# Designing an antibody Fv against an AlpA family phage regulatory protein

The target is an AlpA family phage regulatory protein from Gammaproteobacteria: MNSPFISLKETTAFTGLPRSTLIKHSKTGQFPPLIRLLGNRIAFVRADVQAWIDKRVNSTQEAA

The starting Fv, with heavy (HC) and light (LC) chains each numbered sequentially: VH: EVQLVESGAEVKKPGASVKVSCKASGYLFILYDIHWVRQAPGQRLEWMGWIDTVDGETKYSQKFQDRVTITRDTSASTAYMELSSLRSEDTAIYYCARLKNFVLKDIFGRPREPEDYWGQGTLVTVSS VL: QSALTQPASVSGSPGQSITISCTGTSSDVRRYNYVSWFQQHPGKAPKLMLYDVSKRASGVSSRFSGSKSGNTASLTISGLQAEDEADYYCSSRGRGNTWVFGGGTKLTVL

Predicted complex (target, then binder):
């Protein structure tokens, strides 16, 4: 089973956004919230990131 | 345990500059902004500015924008506030603070309760 | 940029309720949805008591409550106790994540 959490590195590859951009948009509510894992590790919820991507892709396709 | 530890008290002459450091520990530095707030003796708190620790973006109070520079060093988990062209009215305690402006969730998706953390304050005395 | 006006002082007796007002000047009253309240005892750094108008910070007694109407936020302390004697500051977020503090209110418990 895939982890329900997606690392920042994997998220940058998935979205095309740099790590600092992901963090900043999360801090401002423009990207899914960060999750604190054990220790100081951070990640996103995979389903949240996928939903964010789907919303943007669907909006682009509909506009075109 | 979250801590913000500021550099020691300073005595400066008018016209000089001061740079106060704020070392953060106990949390991931890039996740939270750092604010600088001062308080002259018997006076109100004055917000000076903030820095987004992830990318270094700053905003300054209009009162201080010509004289204040806020920076950070992510590898040292440290923010800095430099105030130039000091005057006697700049005598104050200078605080750094991690203030609520971001929600971080736990692994169960529950938002953490917001908490503010303040440095111990750095007394800067400007006298001739 | 926006000024926040607080009364200079307020007093009350133990067990009473008191209210401290914080009035802004911006016509965009949504800005005041983000008012915070800080308590400061002499020689100490400020301590967050309330945020987002009415939400209590961790470990803050339910005796502290907050409300807002238009451009005025209010801090109410019920069951006043001697240790509540302190300076109280409101703050709001300005444009671009800037901050404005009120002038502070000295609470005296008689």
């Amino acid at each position: 089973m895939n982890s329900p959490f997606i690392s920042l590195k994997e998220t940058t590859a998935f979205t095309g956004l740099p790590r600092s951009t992901l963090i900043k948009h999360s801090k401002t509510g423009q990207f899914p919230p960060l999750i604190r894992l054990l220790g100081n590790r951070i990640a996103f919820v995979r389903a949240d990131v996928q939903a964010w991507i789907d919303k943007r892709v669907n909006s682009t396709q509909e506009a075109a | 345990e979250v801590q913000l530890v500021e550099s020691g008290a300073e005595v400066k002459k008018p016209g000089a500059s001061v740079k106060v450091s704020c070392k953060a520990s106990g949390y991931l530095f890039i996740l939270y902004d750092i604010h600088w707030v001062r308080q002259a003796p018997g006076q109100r708190l004055e917000w000076m500015g903030w820095i987004d620790t992830v990318d270094g973006e700053t905003k300054y109070s209009q009162k201080f924008q010509d004289r204040v520079t806020i920076t950070r060093d992510t590898s040292a988990s440290t923010a800095y506030m430099e105030l130039s062209s000091l005057r006697s009215e700049d005598t104050a305690i200078y605080y750094c603070a991690r203030l609520k402006n971001f929600v971080l969730k736990d692994i169960f998706g529950r938002p953490r309760e917001p908490e503010d953390y303040w440095g111990q304050g750095t007394l800067v005395t400007v006298s001739s | 940029q926006s000024a926040l006006t607080q009364p200079a002082s307020v007093s009350g007796s133990p067990g009473q309720s008191i209210t401290i007002s914080c009035t802004g000047t911006s016509s965009d009253v949504r800005r005041y949805n983000y008012v915070s309240w800080f308590q400061q005892h002499p020689g100490k750094a400020p301590k967050l008591m309330l945020y987002d108008v009415s939400k209590r910070a961790s470990g803050v007694s339910s005796r502290f409550s907050g409300s807002k109407s238009g451009n005025t936020a209010s801090l109410t302390i019920s069951g006043l106790q001697a240790e509540d004697e302190a300076d109280y500051y409101c703050s709001s977020r300005g444009r671009g994540n800037t901050w404005v503090f009120g002038g502070g209110t000295k609470l005296t418990v008689l």

Every structure and effect on binding described here is computed rather than measured.

## The HC CDR3 loop

Q: What comes of arginine in place of HC Asn101 and isoleucine in place of HC Phe102?

A: The pair is predicted to be harmful, so the starting sequence remains the working design. Phe102 lay against target Ser26, Lys27 and Leu34, while Asn101 only grazed Lys27. The variant cannot be placed reliably, but losing the ring or adding positive charge near Lys27 could be responsible.

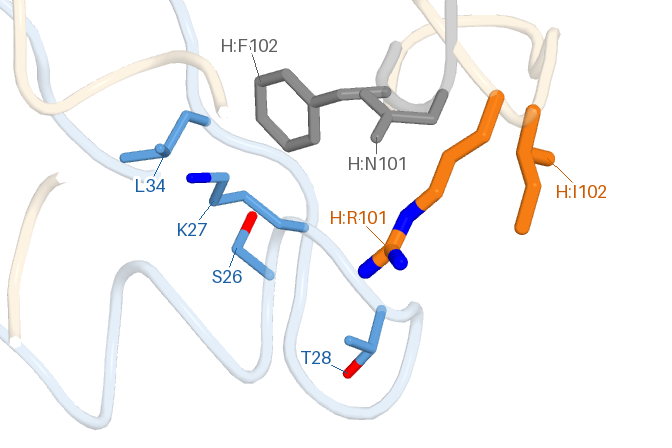
HC Arg101 and Ile102 overlaid on the earlier pose near target Ser26, Lys27 and Leu34, with old side chains gray, new ones orange and target residues blue. The close-ups each come from a single predicted structure, whose polar contacts are dashed; the text follows the consensus of the predictions, so the two can differ.

Q: How about leucine in place of HC Lys105 and tyrosine in place of HC Arg112?

A: This design is superior by the score and becomes the working design. Leu105 keeps lysine's contact with target Pro33 and its backbone hydrogen bonds to Leu34 and Arg36, and also reaches Ile35. Arg112 sat near the like-charged target Arg36, whereas Tyr112 rests against it and forms a hydrogen bond. Added nonpolar contact and relief of repulsion may both contribute.

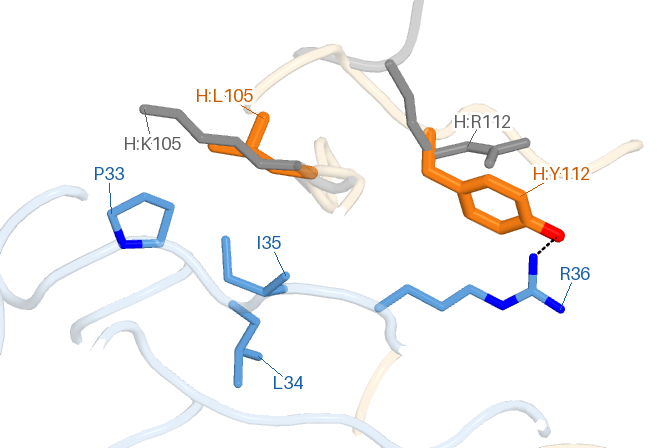
HC Leu105 and Tyr112 with target Pro33, Leu34, Ile35 and Arg36.

## Around target Lys24 and the strands

Q: What follows from tyrosine in place of HC Glu57 and threonine in place of HC Leu104?

A: The result is far inferior by the score and is dropped. Glu57 formed a salt bridge with target Lys24, and Leu104 leaned on target Leu34 and Arg36. No dependable arrangement emerges, so the lost charge and the more polar threonine are both suspects.

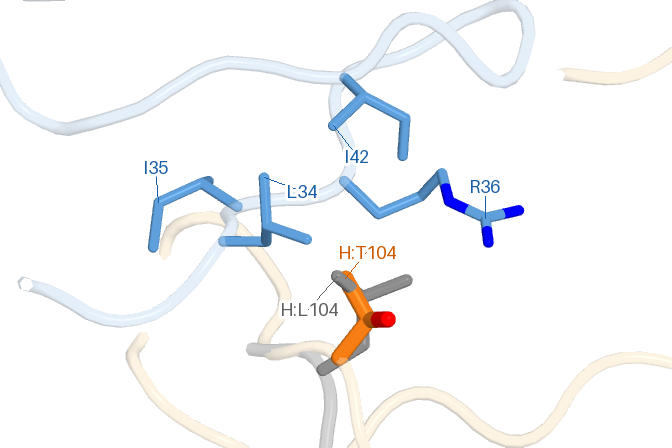
HC Thr104 with target Leu34, Ile35, Arg36 and Ile42.

Q: What about glutamate in place of HC Leu31 and tyrosine in place of HC Asp52?

A: These are predicted to be very harmful, and neither is kept. Leu31 touched target Ile23 and Ile42, while Asp52 paired with target Lys24 and Lys27. The new geometry is uncertain, though a carboxylate would plausibly sit poorly between isoleucines.

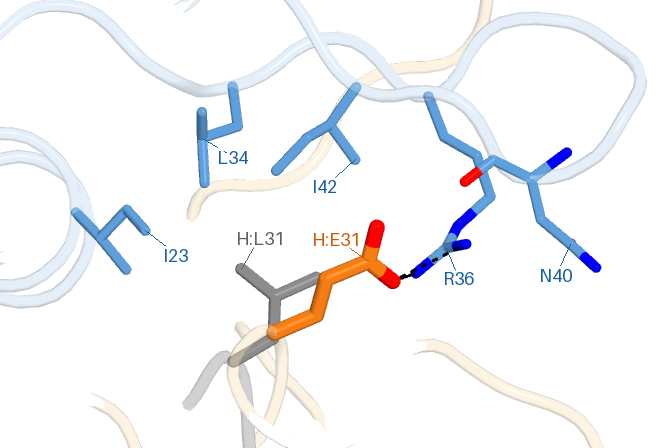
HC Glu31 with target Ile23, Leu34 and Ile42.

Q: How does the design fare with proline in place of HC Leu105 and isoleucine in place of HC Asp106?

A: By the score it is far inferior, and the working design stands. Leu105 made backbone hydrogen bonds with target Leu34 and Arg36, while Asp106 skimmed Ile35 and Arg36. Proline lacks an amide hydrogen and could break that pairing, although there is no trustworthy structure to confirm it.

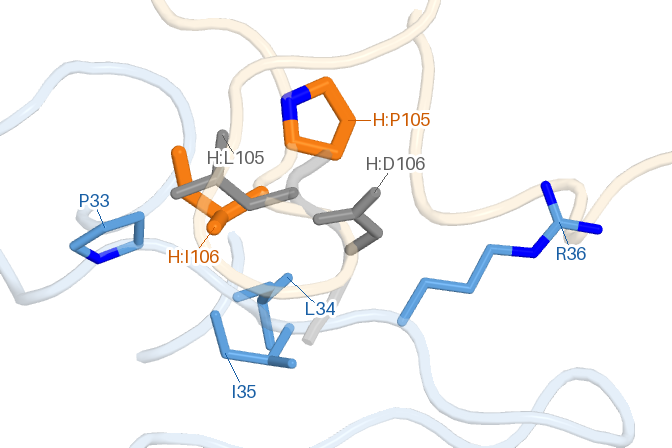
HC Pro105 and Ile106 with target Pro33 through Arg36.

Q: What happens with leucine in place of HC Asp55 and aspartate in place of HC Glu57?

A: The substitutions are predicted to be harmful and are set aside. Both original acids formed salt bridges with target Lys24. Leu55 still touches it but has no charge, the shorter Asp57 hardly reaches, and HC Asp52 loses its bridge to Lys24 too. This lysine appears to favor acidic surroundings.

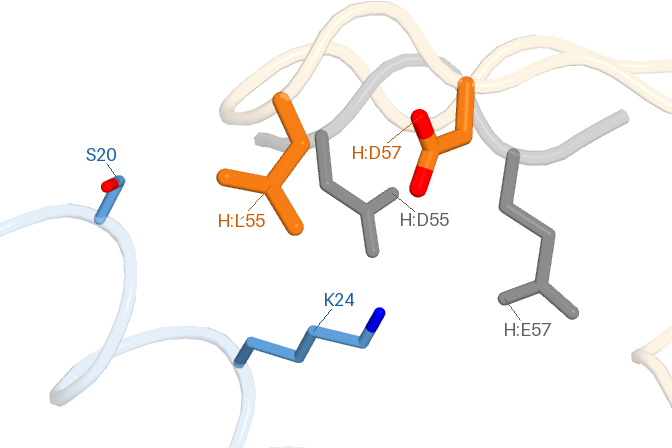
HC Leu55 and Asp57 with target Ser20 and Lys24.

## The target helix from Arg19 to Lys27

Q: What is the effect of isoleucine in place of HC Leu31 and glutamine in place of HC Lys100?

A: Together they are predicted to be helpful, and both are carried forward. Ile31 retains contact with target Ile23 and Ile42, adding Leu34 and a backbone hydrogen bond to Lys27. Elsewhere, HC Phe102 gains contact with target Leu34, while HC Tyr112 loses its hydrogen bond to Arg36. Position 100 has no lasting contact either way, but an indirect contribution remains possible.

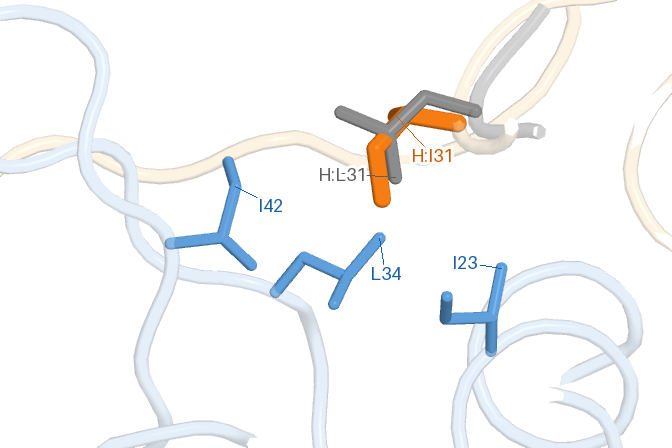
HC Ile31 with target Ile23, Leu34 and Ile42.

Q: And leucine in place of HC Ile30, with tryptophan in place of HC Asp52?

A: The pair is predicted to be harmless but brings no gain, so it is not adopted. Ile30 lay against target Ile23, whereas Leu30 merely brushes Arg19. Trp52 stays against target Lys24 but forfeits the salt bridges to Lys24 and Lys27. Neighboring HC acids may make those dispensable.

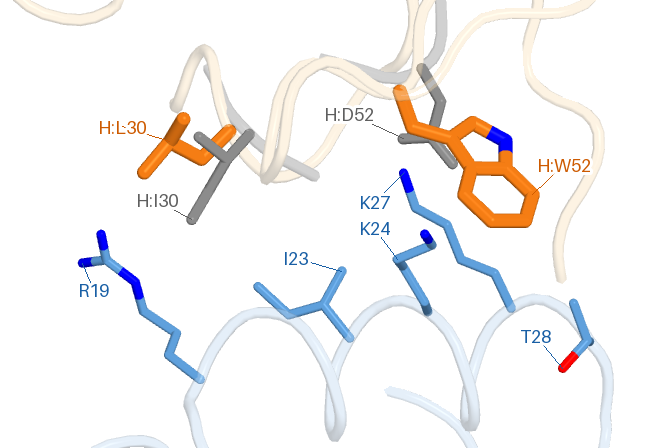
HC Leu30 and Trp52 with target Arg19, Ile23, Lys24 and Lys27.

Q: What comes of aspartate in place of HC Val54 and arginine in place of HC Pro114?

A: Superior by the score, this becomes the working design. Val54 touched target Ser20 and Ile23. Asp54 keeps Ser20 and forms a salt bridge with Arg19, while HC Asp52 loses its bridge to target Lys27. Another acid plausibly suits this basic helix, though Arg114 may share the credit despite, like proline, making no persistent contact.

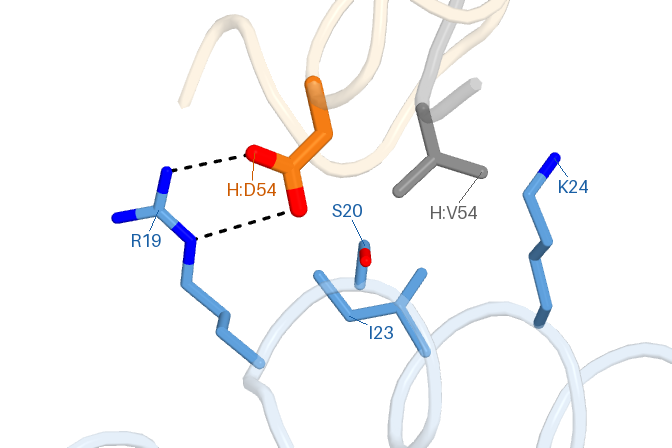
HC Asp54 with target Arg19, Ser20, Ile23 and Lys24.

## HC CDR1 and CDR3 along the target strands

Q: How about phenylalanine in place of HC Leu28 and arginine in place of HC Leu105?

A: This design is inferior by the score and is not kept. Phe28 adds target Leu8 to the existing Ile42 contact, and HC Leu104 also reaches Ile42. Arg105 preserves the backbone pairing but, like the original lysine, misses target Ile35. HC Phe102 also loses target Leu34, and HC Tyr112 its hydrogen bond to the Arg36 backbone. These losses seem to outweigh the gains.

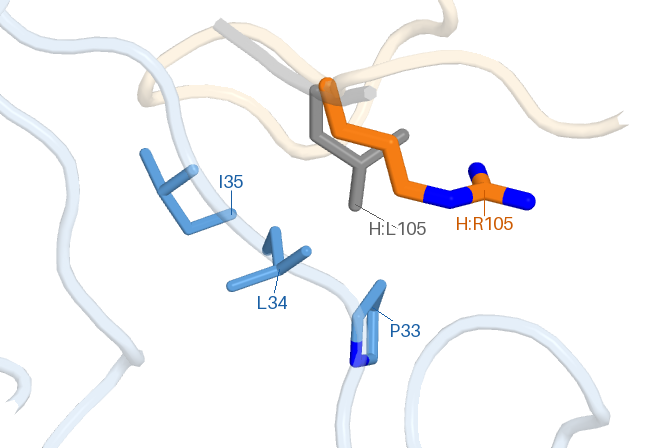
HC Arg105 with target Pro33, Leu34 and Ile35.

Q: What follows from isoleucine in place of HC Leu104 and methionine in place of LC Tyr32?

A: The design is about level by the score, and the working design stays. Ile104 meets target Leu34 and Arg36 just as leucine did, suggesting that either shape fits. LC position 32 has no stable contact before or after.

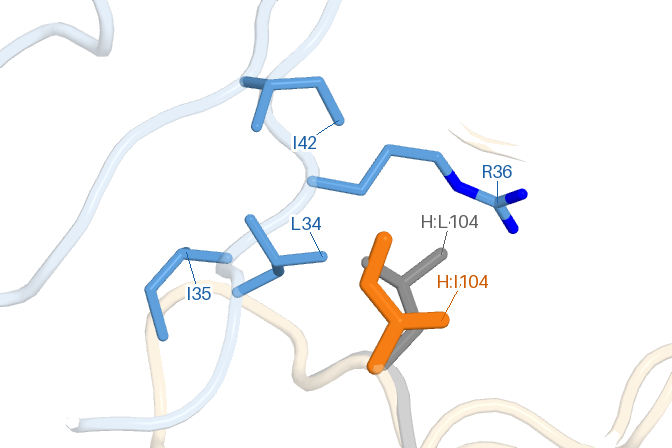
HC Ile104 with target Leu34, Ile35, Arg36 and Ile42.

Q: What happens with tyrosine in place of HC Leu28 and leucine in place of HC Tyr32?

A: The combination is predicted to be very harmful and is discarded. Leu28 rested on target Ile42, while Tyr32 only skirted target Lys27 and Arg36. The variant's placement is unresolved, and these modest contacts do not explain so large a drop.

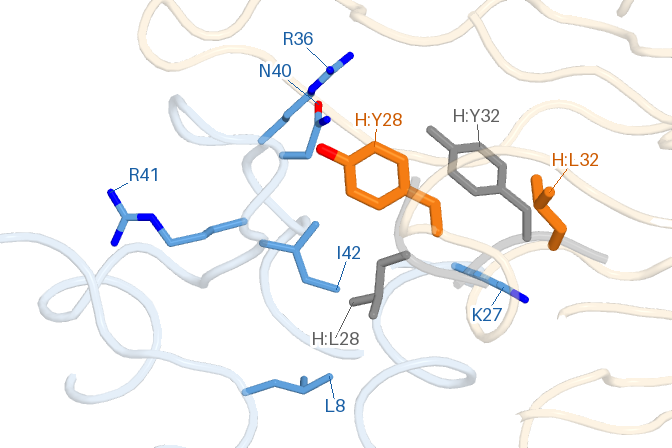
HC Tyr28 and Leu32 with target Leu8, Lys27, Arg36 and Ile42.

Q: What about asparagine in place of HC Gly26 and proline in place of HC Asp106?

A: Far inferior by the score, this design is left behind. Gly26 lightly touched target Asn40, as Asp106 did Ile35 and Arg36. No reliable complex is predicted. Since glycine is flexible and proline rigid, altered loop shape is one possible cause.

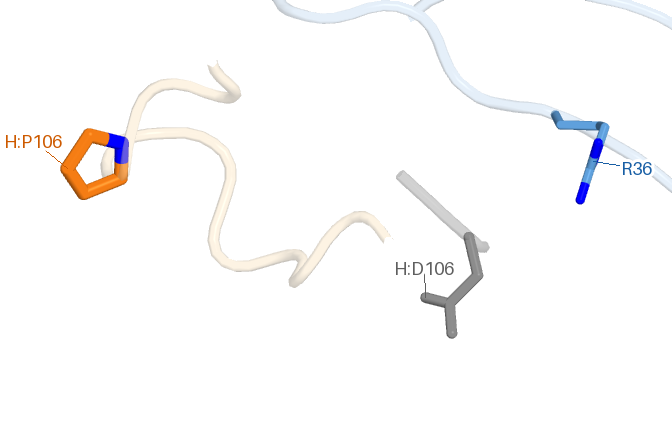
HC Pro106 overlaid on the earlier pose near target Arg36.

Q: What is the effect of arginine in place of HC Gly26 and valine in place of HC Leu104?

A: They are predicted to be harmless, with no advantage, and are not retained. Arg26 grazes target Asn40 as glycine did, while the smaller Val104 keeps target Arg36 but loses Leu34. Glycine thus seems unnecessary at position 26, which shifts suspicion in the previous design toward HC Pro106.

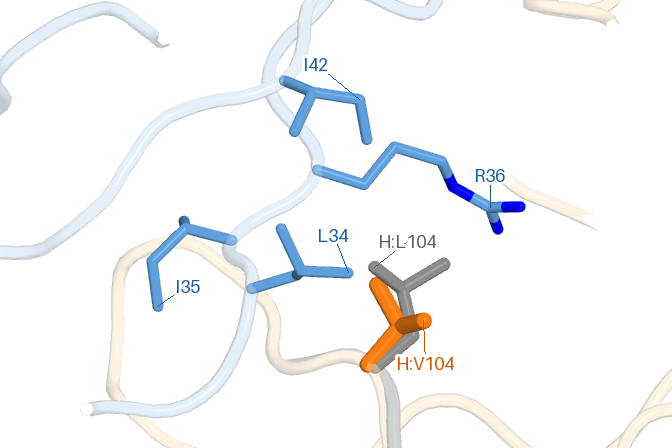
HC Val104 with target Leu34, Ile35, Arg36 and Ile42.

Q: How does the design fare with lysine in place of HC Ile31 and serine in place of HC Tyr32?

A: The pair is predicted to be very harmful and is rejected. Ile31 contacted target Ile42 and made a backbone hydrogen bond to Lys27, while Tyr32 brushed Lys27 and Arg36. The new contacts are uncertain. Charge may be unwelcome at position 31, or the Tyr32 ring may support the loop.

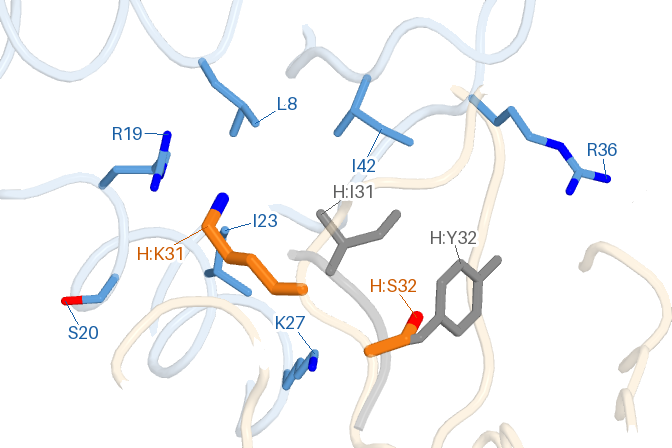
HC Lys31 and Ser32 overlaid on the earlier pose near target Ile23, Lys27, Arg36 and Ile42.

## The whole interface

The best design carries HC Ile31, Asp54, Gln100, Leu105, Tyr112 and Arg114. It is far superior to the start by the score, and its interface is predicted with confidence.

Its sequence: VH: EVQLVESGAEVKKPGASVKVSCKASGYLFIIYDIHWVRQAPGQRLEWMGWIDTDDGETKYSQKFQDRVTITRDTSASTAYMELSSLRSEDTAIYYCARLQNFVLLDIFGRPYEREDYWGQGTLVTVSS VL: QSALTQPASVSGSPGQSITISCTGTSSDVRRYNYVSWFQQHPGKAPKLMLYDVSKRASGVSSRFSGSKSGNTASLTISGLQAEDEADYYCSSRGRGNTWVFGGGTKLTVL

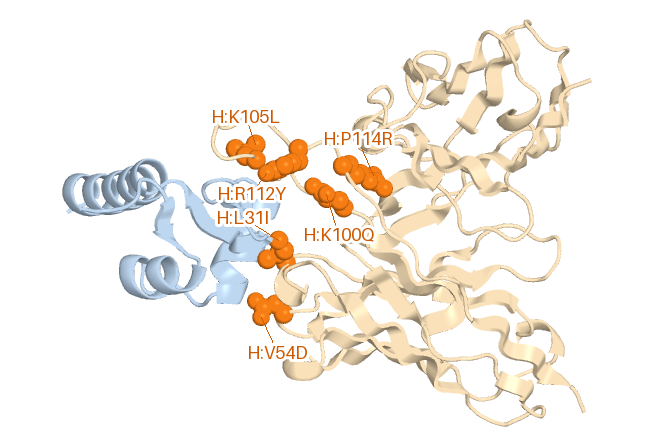
The final complex, with the target pale blue, the binder pale orange and side chains that differ from the start as orange spheres.

The predictions favor acids facing the target's basic helix: HC Asp54 for Arg19, HC Asp55 and Glu57 for Lys24, and HC Asp33 for Lys27. HC Asp52 appears more replaceable.

They also favor nonpolar side chains at HC 28, 30 and 31, over target Ile23 and Ile42, and at HC 102, 104, 105 and 107, around target Leu34, Ile35 and Phe5. Position 104 accepts leucine, isoleucine or valine, while leucine at 105 combines backbone pairing with Ile35 contact. Target Arg36 is met by HC Tyr112 and Glu115.

The predictions argue against charge at HC 31, proline at HC 105 or 106, stripping the acidic cluster around target Lys24, and replacing HC Tyr32, Phe102 or Asp106. Because substitutions always come in pairs here, each single-position preference remains an inference.